# Minibinder variants against the small subunit of acetolactate synthase

The surface covered by the binder consisted of a helix, a neighboring strand and the short loop between them. It belonged to the small subunit of a bacterial acetolactate synthase, the regulatory partner of an enzyme in branched-chain amino acid synthesis. The binder was a 65-residue miniprotein, and each candidate was made by mutating the best design so far. All structures and binding effects were computed, and none was checked by experiment.

Target sequence: MLEKHTLIITVLNSSGVLARISGLLSQRGYNIESVIGAPTENPNIYKISLVVSGTEEHIEQITKQLNKLIDTIRVTDISHKDNYIVREYIILKLEVKEKNRSDFFNLARVFKANLIDVAMDHVILELAGSPRKIDRFIEMVHSYGIQEYIRSGEFAMAEYQTPKKGDNKNGD

Starting binder sequence: SRIKSYLFSQIQDKNGDLWFRLIIFYEDPVDVDPEEWESEYLSADDIQVENDGDKVEVRIPMRKN

Here is the predicted structure of the unmutated complex.
Amino acid sequence: MLEKHTLIITVLNSSGVLARISGLLSQRGYNIESVIGAPTENPNIYKISLVVSGTEEHIEQITKQLNKLIDTIRVTDISHKDNYIVREYIILKLEVKEKNRSDFFNLARVFKANLIDVAMDHVILELAGSPRKIDRFIEMVHSYGIQEYIRSGEFAMAEYQTPKKGDNKNGD
Amino acid sequence: SRIKSYLFSQIQDKNGDLWFRLIIFYEDPVDVDPEEWESEYLSADDIQVENDGDKVEVRIPMRKN
């Protein structure tokens, strides 16, 4: 069964690491939906967020191969974890006719999307949020005539651990 | 050399073949050699590199499913 997985790849910052990851990702059989990365607060450390769809065996295979790369510090599959904050950014260009603009702007306000440009024949806006929120926004505005959009890919960060029910209750 | 930012994209050429396109912005000018990108998965002969000061564009072929 194909499943979408988000992998966070923590690596040393070198031009060689991008080459090795890119070579690995170009192999047949991996369906890569998005990749994004940037340096962290430690200038020697990069984090790369990879969204891939595949069978559990494919996901295990790519995870093992990524972990084998010499510059890889860690690969974390966060798809089933609830302790990560995941955000995505999108810019959309839409053809919103003047008659429909009031309803469209109310919808954008509800989603907290920001207008970047409003012209006679188009509207450009941005939205940051969870990937699910962005998916819902795209679905809700589909009828207004999406001309194009670009999604950043997923940024993820572990949140502070909070005690769960029954955890750490033994008289600590 | 430190990487300032980069963009990955998956593109399709006129023949329907898929490519990874990586645009890398460095903090300082660089001159990347395709052989530096060679690995067990990727031959330097298959890699296209365009150097332009602190910007490098790399295109890597993907195999079809």

Target residues are identified as such below, and all other positions belong to the binder.

## The binder's first and second strands

The first candidate carried F20M, in the second strand. The starting design could not be placed reliably on the target, so F20 had no assignable contacts. Next to the start, the F20M variant was predicted to bind about equally well. It also lacked a defined binding mode, which left little to infer about this position, and F20 was kept.

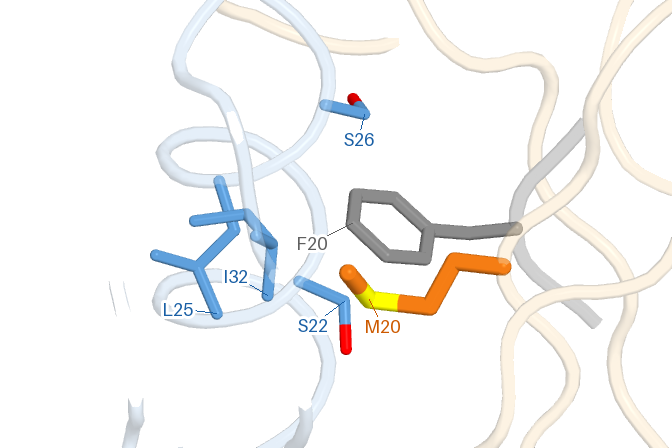
Close-up of F20M with target S22, L25, S26 and I32, showing the old side chain in gray, the new one in orange and target residues in blue. Throughout, dashed lines are the polar contacts of just the one model drawn; some don't hold up in repeat predictions, and the text doesn't count them.

S5Y+Y6F+R63K changed two first-strand residues and one near the C-terminus, all without assignable contacts in the start. The computed binding outcome, compared with the start, was a large gain. The binder now took a definite position, with F6 against target L18, V35, I36, G37 and Y46. K63 formed a main-chain hydrogen bond with target S26 and lay against target Q27, while Y5 only grazed target Y46. Removing a hydroxyl at position 6 plausibly suited that largely nonpolar patch, although this candidate could not separate the three effects. All three mutations were carried forward.

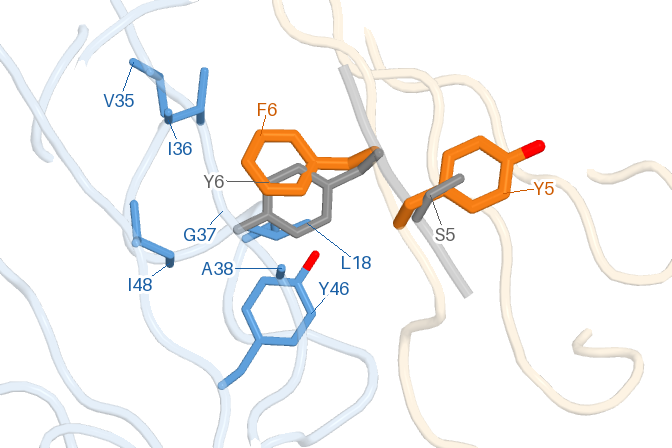
Close-up of Y6F and S5Y with target L18, V35, I36, G37 and Y46.

## The target helix and the adjacent nonpolar patch

Y41K replaced a loop tyrosine that rested on target G23, L24, Q27 and Q65. Modeled binding deteriorated relative to the best design so far. K41 made no lasting contact and the binder shifted, so that F6 left target V35 and I36 and reached target A38. A flexible, charged side chain was probably a poor substitute for a ring lying against the helix in this arrangement.

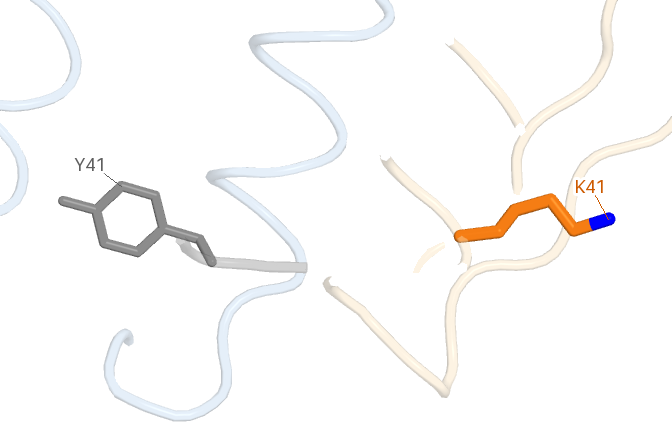
Close-up of Y41K, with the earlier binder superimposed on the variant and no target residue near enough to be drawn.

F6L put leucine in place of the ring that touched target L18, V35, I36, G37 and Y46. The variant's predicted affinity sank far below that of the best design so far, and no reliable placement remained. Because leucine is also nonpolar, the patch appeared to require the size or flat shape of phenylalanine as well as its hydrophobicity.

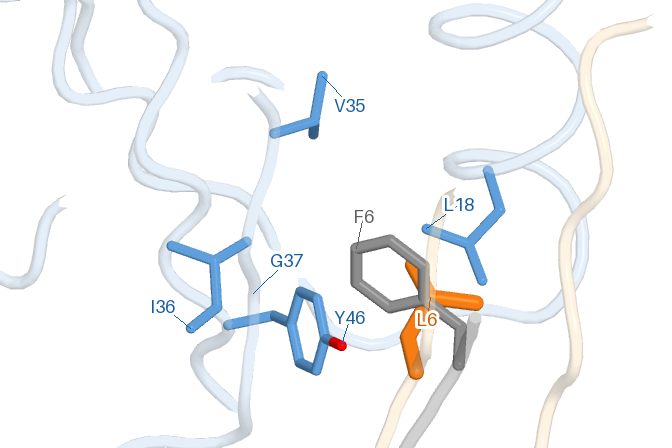
Close-up of F6L with target L18, V35, I36, G37 and Y46.

L22K altered a second-strand leucine in contact with target L18. With the best design so far as reference, computed affinity decreased sharply. The complex became poorly defined, possibly because burying a charge beside a target leucine was costly, or because the binder's own packing suffered.

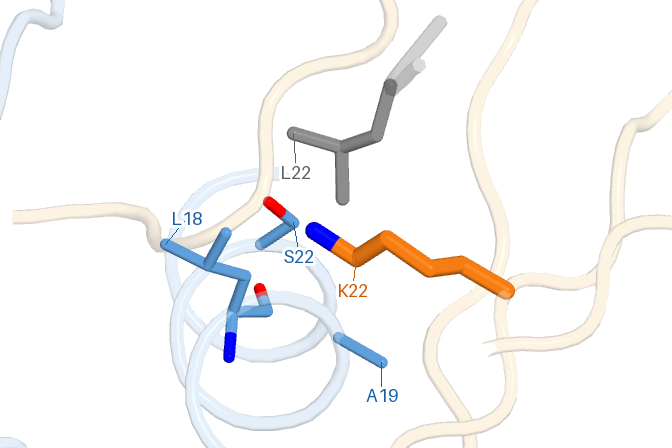
Close-up of L22K, superimposed on the earlier complex, with target L18, A19 and S22.

F20V shortened a side chain that now lay against target S22, L25 and S26. All told, the variant was predicted to bind much more weakly than the best design so far. V20 only brushed target S22 and S26, and binder Q10 lost its hydrogen bond to the backbone of target I32. Valine was probably too short to span the gap between the binder's sheet and the target helix.

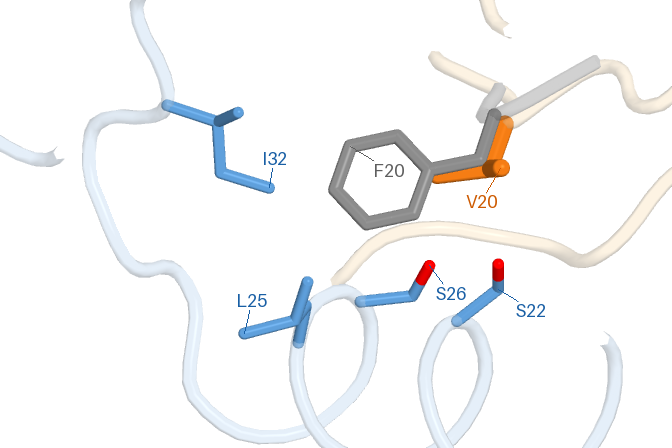
Close-up of F20V with target S22, L25, S26 and I32.

I3N changed a loop residue that contacted target L18 and Y46 and hydrogen bonded through its backbone to target N13. Next to the best design so far, this variant was expected to bind far worse. It had no dependable position on the target. The polar amide presumably could not replace the nonpolar cover that isoleucine gave to target L18 and Y46.

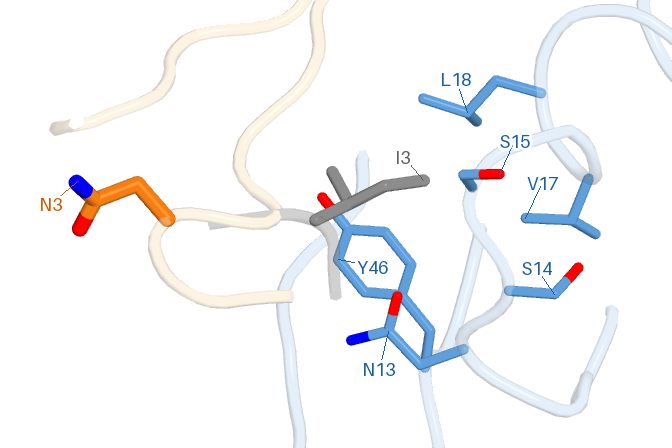
Close-up of I3N, superimposed on the earlier complex, with target N13, L18 and Y46.

F6Y restored the starting tyrosine where phenylalanine met target L18, V35, I36, G37 and Y46. The predicted outcome, against the best design so far, was a large loss. The defined binding mode disappeared even though Y5 and K63 remained, which showed that Y6F had been a necessary part of the earlier triple mutation. The likely cause was a hydroxyl that had too little room or no hydrogen-bond partner in the patch.

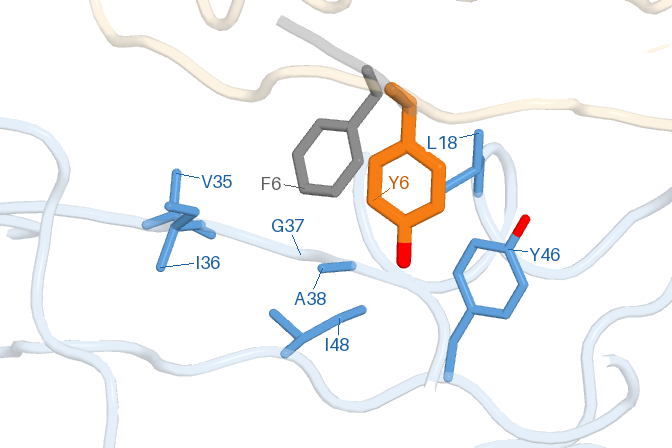
Close-up of F6Y with target L18, V35, G37, Y46 and I48.

F6M exchanged the same ring, seated between target L18 and the target strand, for a flexible thioether chain. Computed binding deteriorated severely from that of the best design so far, and the binder could not be located with confidence. Together with the leucine and tyrosine results, this suggested a site that needed a rigid, wholly nonpolar ring.

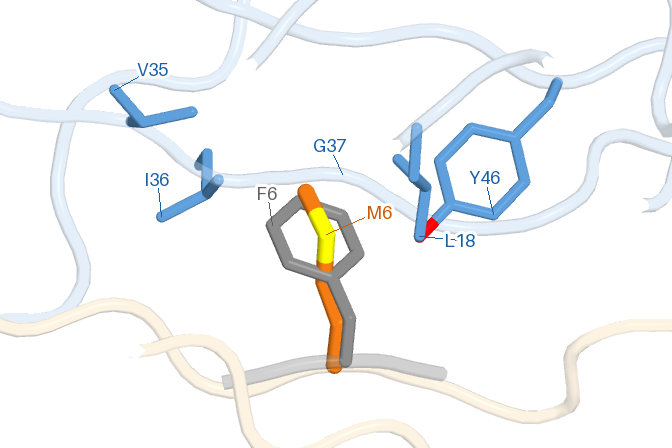
Close-up of F6M with target L18, V35, I36, G37 and Y46.

Y41S placed a small polar residue where tyrosine touched target G23, L24, Q27 and Q65. Its modeled affinity fell far below that of the best design so far, with no trustworthy placement. As with lysine, the result suggested that this version of the binder relied on the ring's contact with the helix. The contacts did not explain why serine fared worse than lysine.

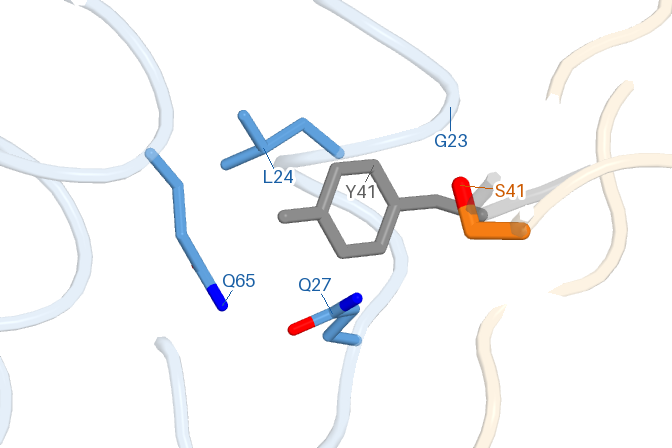
Close-up of Y41S, superimposed on the earlier complex, with target G23, L24, Q27 and Q65.

F6M+F20H+I24M altered three strand residues. F6 had occupied the nonpolar patch, F20 had touched target S22, L25 and S26, and I24 had touched target L18. Predicted affinity decreased greatly relative to the best design so far, and no new contacts could be assigned. F6M alone had produced a similar loss, so the other two mutations could not be judged. S5Y+Y6F+R63K remained the best design so far.

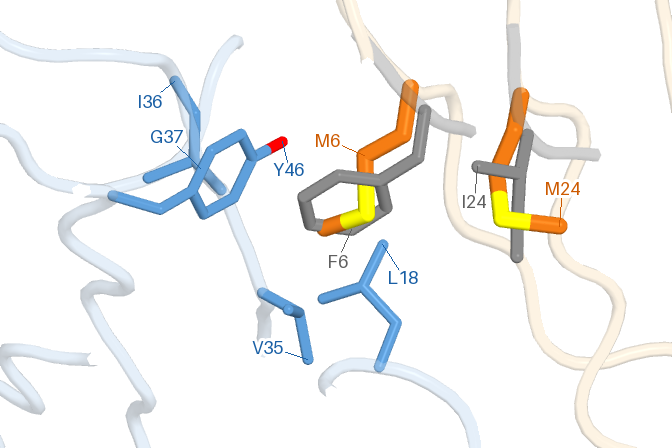
Close-up of F6M and I24M with target L18, V35, I36, G37 and Y46.

## The target strand and the binder's central loop

F8G removed a first-strand side chain that lay against target I32 and V35. All told, the variant was predicted to bind more strongly than the best design so far. The binder shifted, and main-chain hydrogen bonds formed from G8 to target V35 and from F6 to target G37. F6 also reached target I48 and L7 met target I36, while R2 lost its contacts with target N13, P43 and N44. The bulky ring had probably held the two strands apart, and its removal let their backbones pair. F8G was carried forward.

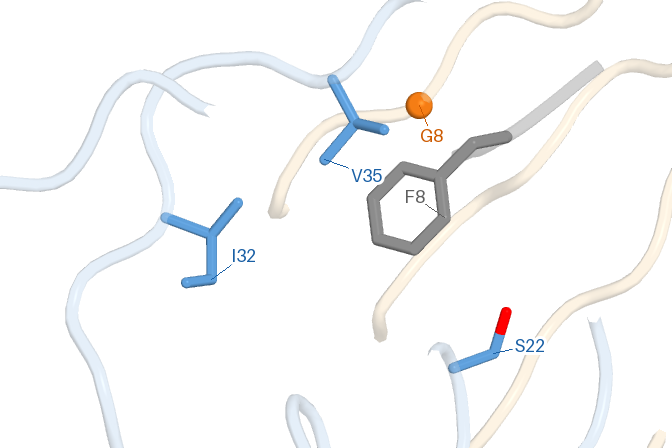
Close-up of F8G with target S22, I32 and V35.

Y41N was made on this new background, in which the tyrosine touched target G23 and L24. Next to the best design so far, it bound about equally well in the predictions. N41 retained contact with target G23. F6 gained target Y46 and F20 gained target L25 and I32, whereas L42 lost target A19. The paired strands may have reduced dependence on the ring at position 41, although the substitute residue also differed from those tried earlier. Y41 was kept.

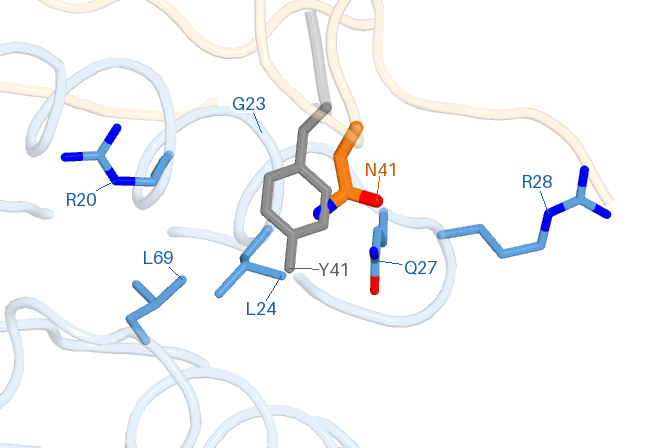
Close-up of Y41N with target R20, G23, L24 and Q27.

L42V trimmed the next loop residue, which rested on target A19 and G23. The computed outcome, compared with the best design so far, was a gain in binding. V42 made only glancing contact with target G23, while F20 gained contact with target L25. A smaller residue may have let the binder settle against the helix, but the contacts offered only a partial explanation. L42V was carried forward.

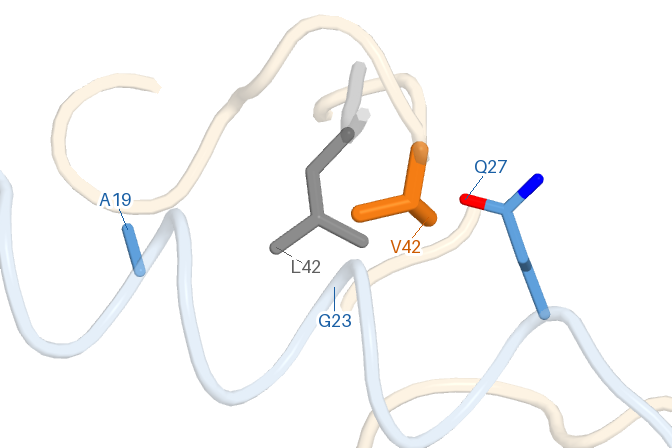
Close-up of L42V with target A19, G23 and Q27.

L7F enlarged the first-strand residue that touched target I36. Predicted binding remained comparable to that of the best design so far. F7 touched the same target residue and gained no other partner, so the extra bulk apparently added nothing useful. L7 was kept.

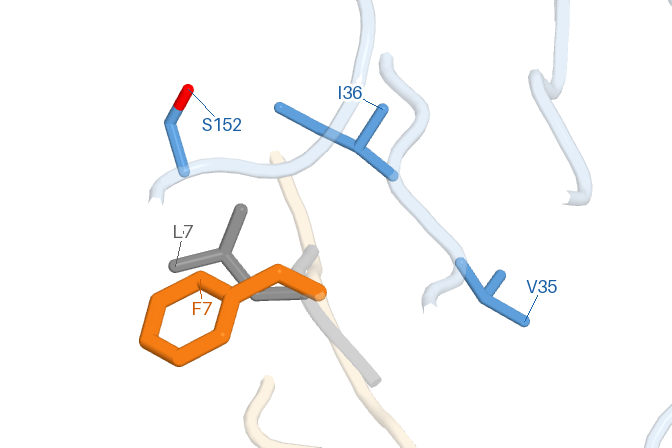
Close-up of L7F with target V35, I36 and S152.

## The binder surface along the target helix

F20L+Y41F+K63R changed three residues facing the helix. F20 had contacted target S22, L25 and V35, and Y41 had contacted target G23, L24 and Q27. K63 had bonded to the backbone of target S26 and touched target Q27. The variant's expected affinity stayed level with that of the best design so far. L20 met target S22 and I32, and F41 added target R20 and L69 to the tyrosine's partners. R63 kept the main-chain bond and added a hydrogen bond to target Q27. These conservative exchanges seemed to preserve each position's role, although opposing effects could have canceled. None was adopted.

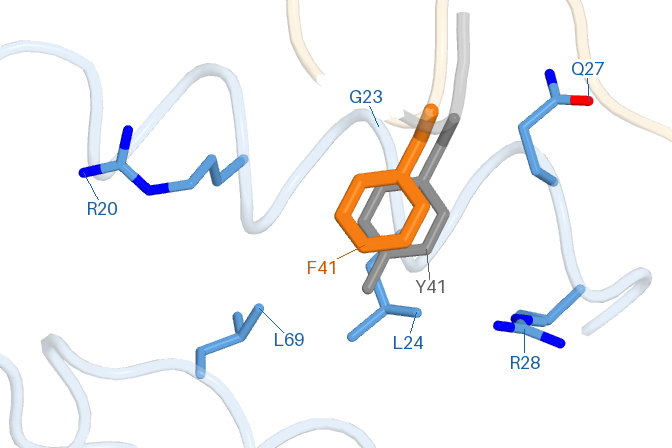
Close-up of Y41F with target R20, G23, L24, Q27 and L69.

I60Q replaced a fourth-strand isoleucine that lay against target S22 and S26. Computed affinity decreased steeply from that of the best design so far, and the binder's position became uncertain. Although both target partners were polar, the site probably depended on close nonpolar packing. Glutamine may also have disturbed the binder's core.

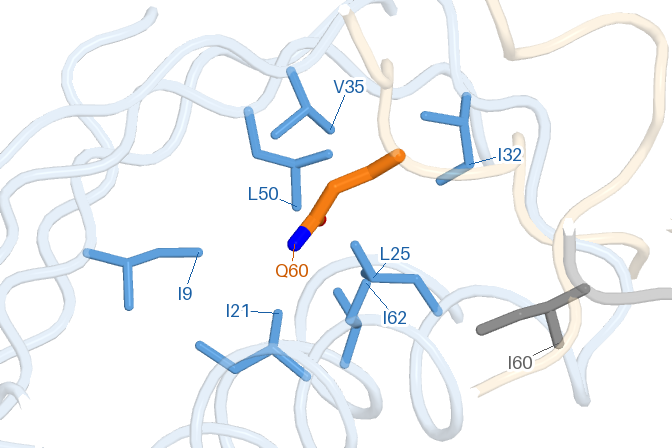
Close-up of I60Q, superimposed on the earlier complex, with target I21, L25, I32 and V35.

W37F+Y41N+M62L altered three loop residues. W37 had covered target L18, A19 and S22, Y41 had touched target G23, L24 and Q27, and M62 had touched target S26. All told, the variant was predicted to bind more weakly than the best design so far. F37 and L62 kept the same partners, but N41 only skimmed target Q27. Despite some new contacts elsewhere, K63 lost both its main-chain bond to target S26 and its contact with target Q27. A looser hold on the end of the helix was a plausible cause, but it could not be assigned to one mutation.

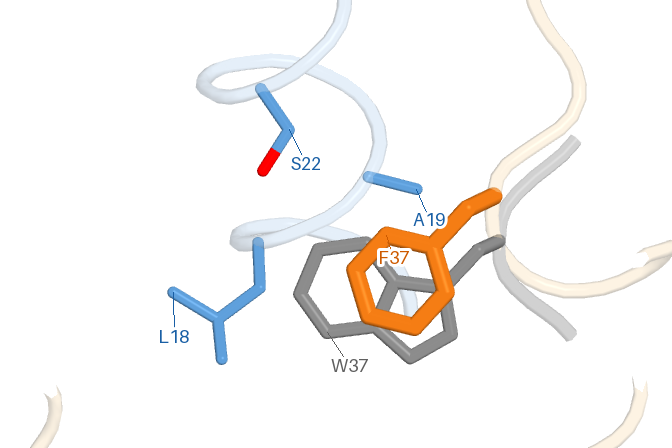
Close-up of W37F with target L18, A19 and S22.

## The interface as a whole

The best design overall carried S5Y+Y6F+F8G+L42V+R63K. It had a confidently modeled interface and was predicted to bind far better than the start.

Final binder sequence: SRIKYFLGSQIQDKNGDLWFRLIIFYEDPVDVDPEEWESEYVSADDIQVENDGDKVEVRIPMKKN

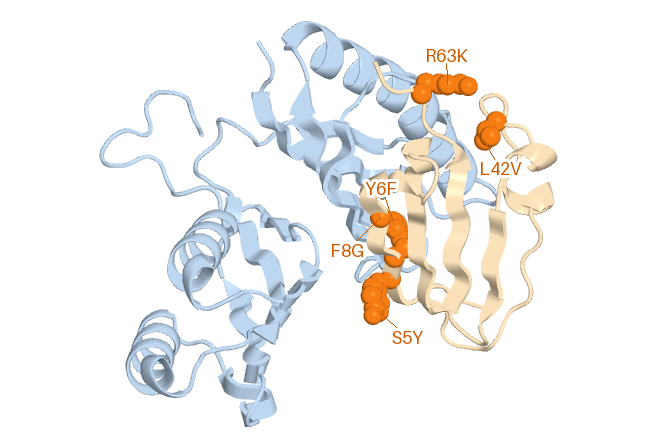
The whole final complex, with the target in pale blue, the binder in pale orange and side chains that differ from the start as orange spheres.

Along the target strand, the predictions favored backbone pairing anchored by phenylalanine at position 6, which lay against target L18, G37 and I48. Glycine at position 8 appeared to give the strands room to meet, and Q10 extended the hydrogen bonding to target N31 and I32. Position 7 accepted either leucine or phenylalanine against target I36.

Along the target helix, they favored substantial nonpolar side chains at positions 20 and 60, and valine over leucine at position 42. W37 and M62 added packing, though neither was varied alone. Position 63 bonded to target S26 through its backbone with either lysine or arginine. An aromatic ring was the most dependable choice at position 41, although asparagine was tolerated as a single mutation after F8G.

The changes to avoid, according to the predictions, were tyrosine, leucine or methionine at position 6, a bulky ring at position 8, a side chain as short as valine at position 20, lysine or serine at position 41, and polar or charged replacements for I3, L22 and I60.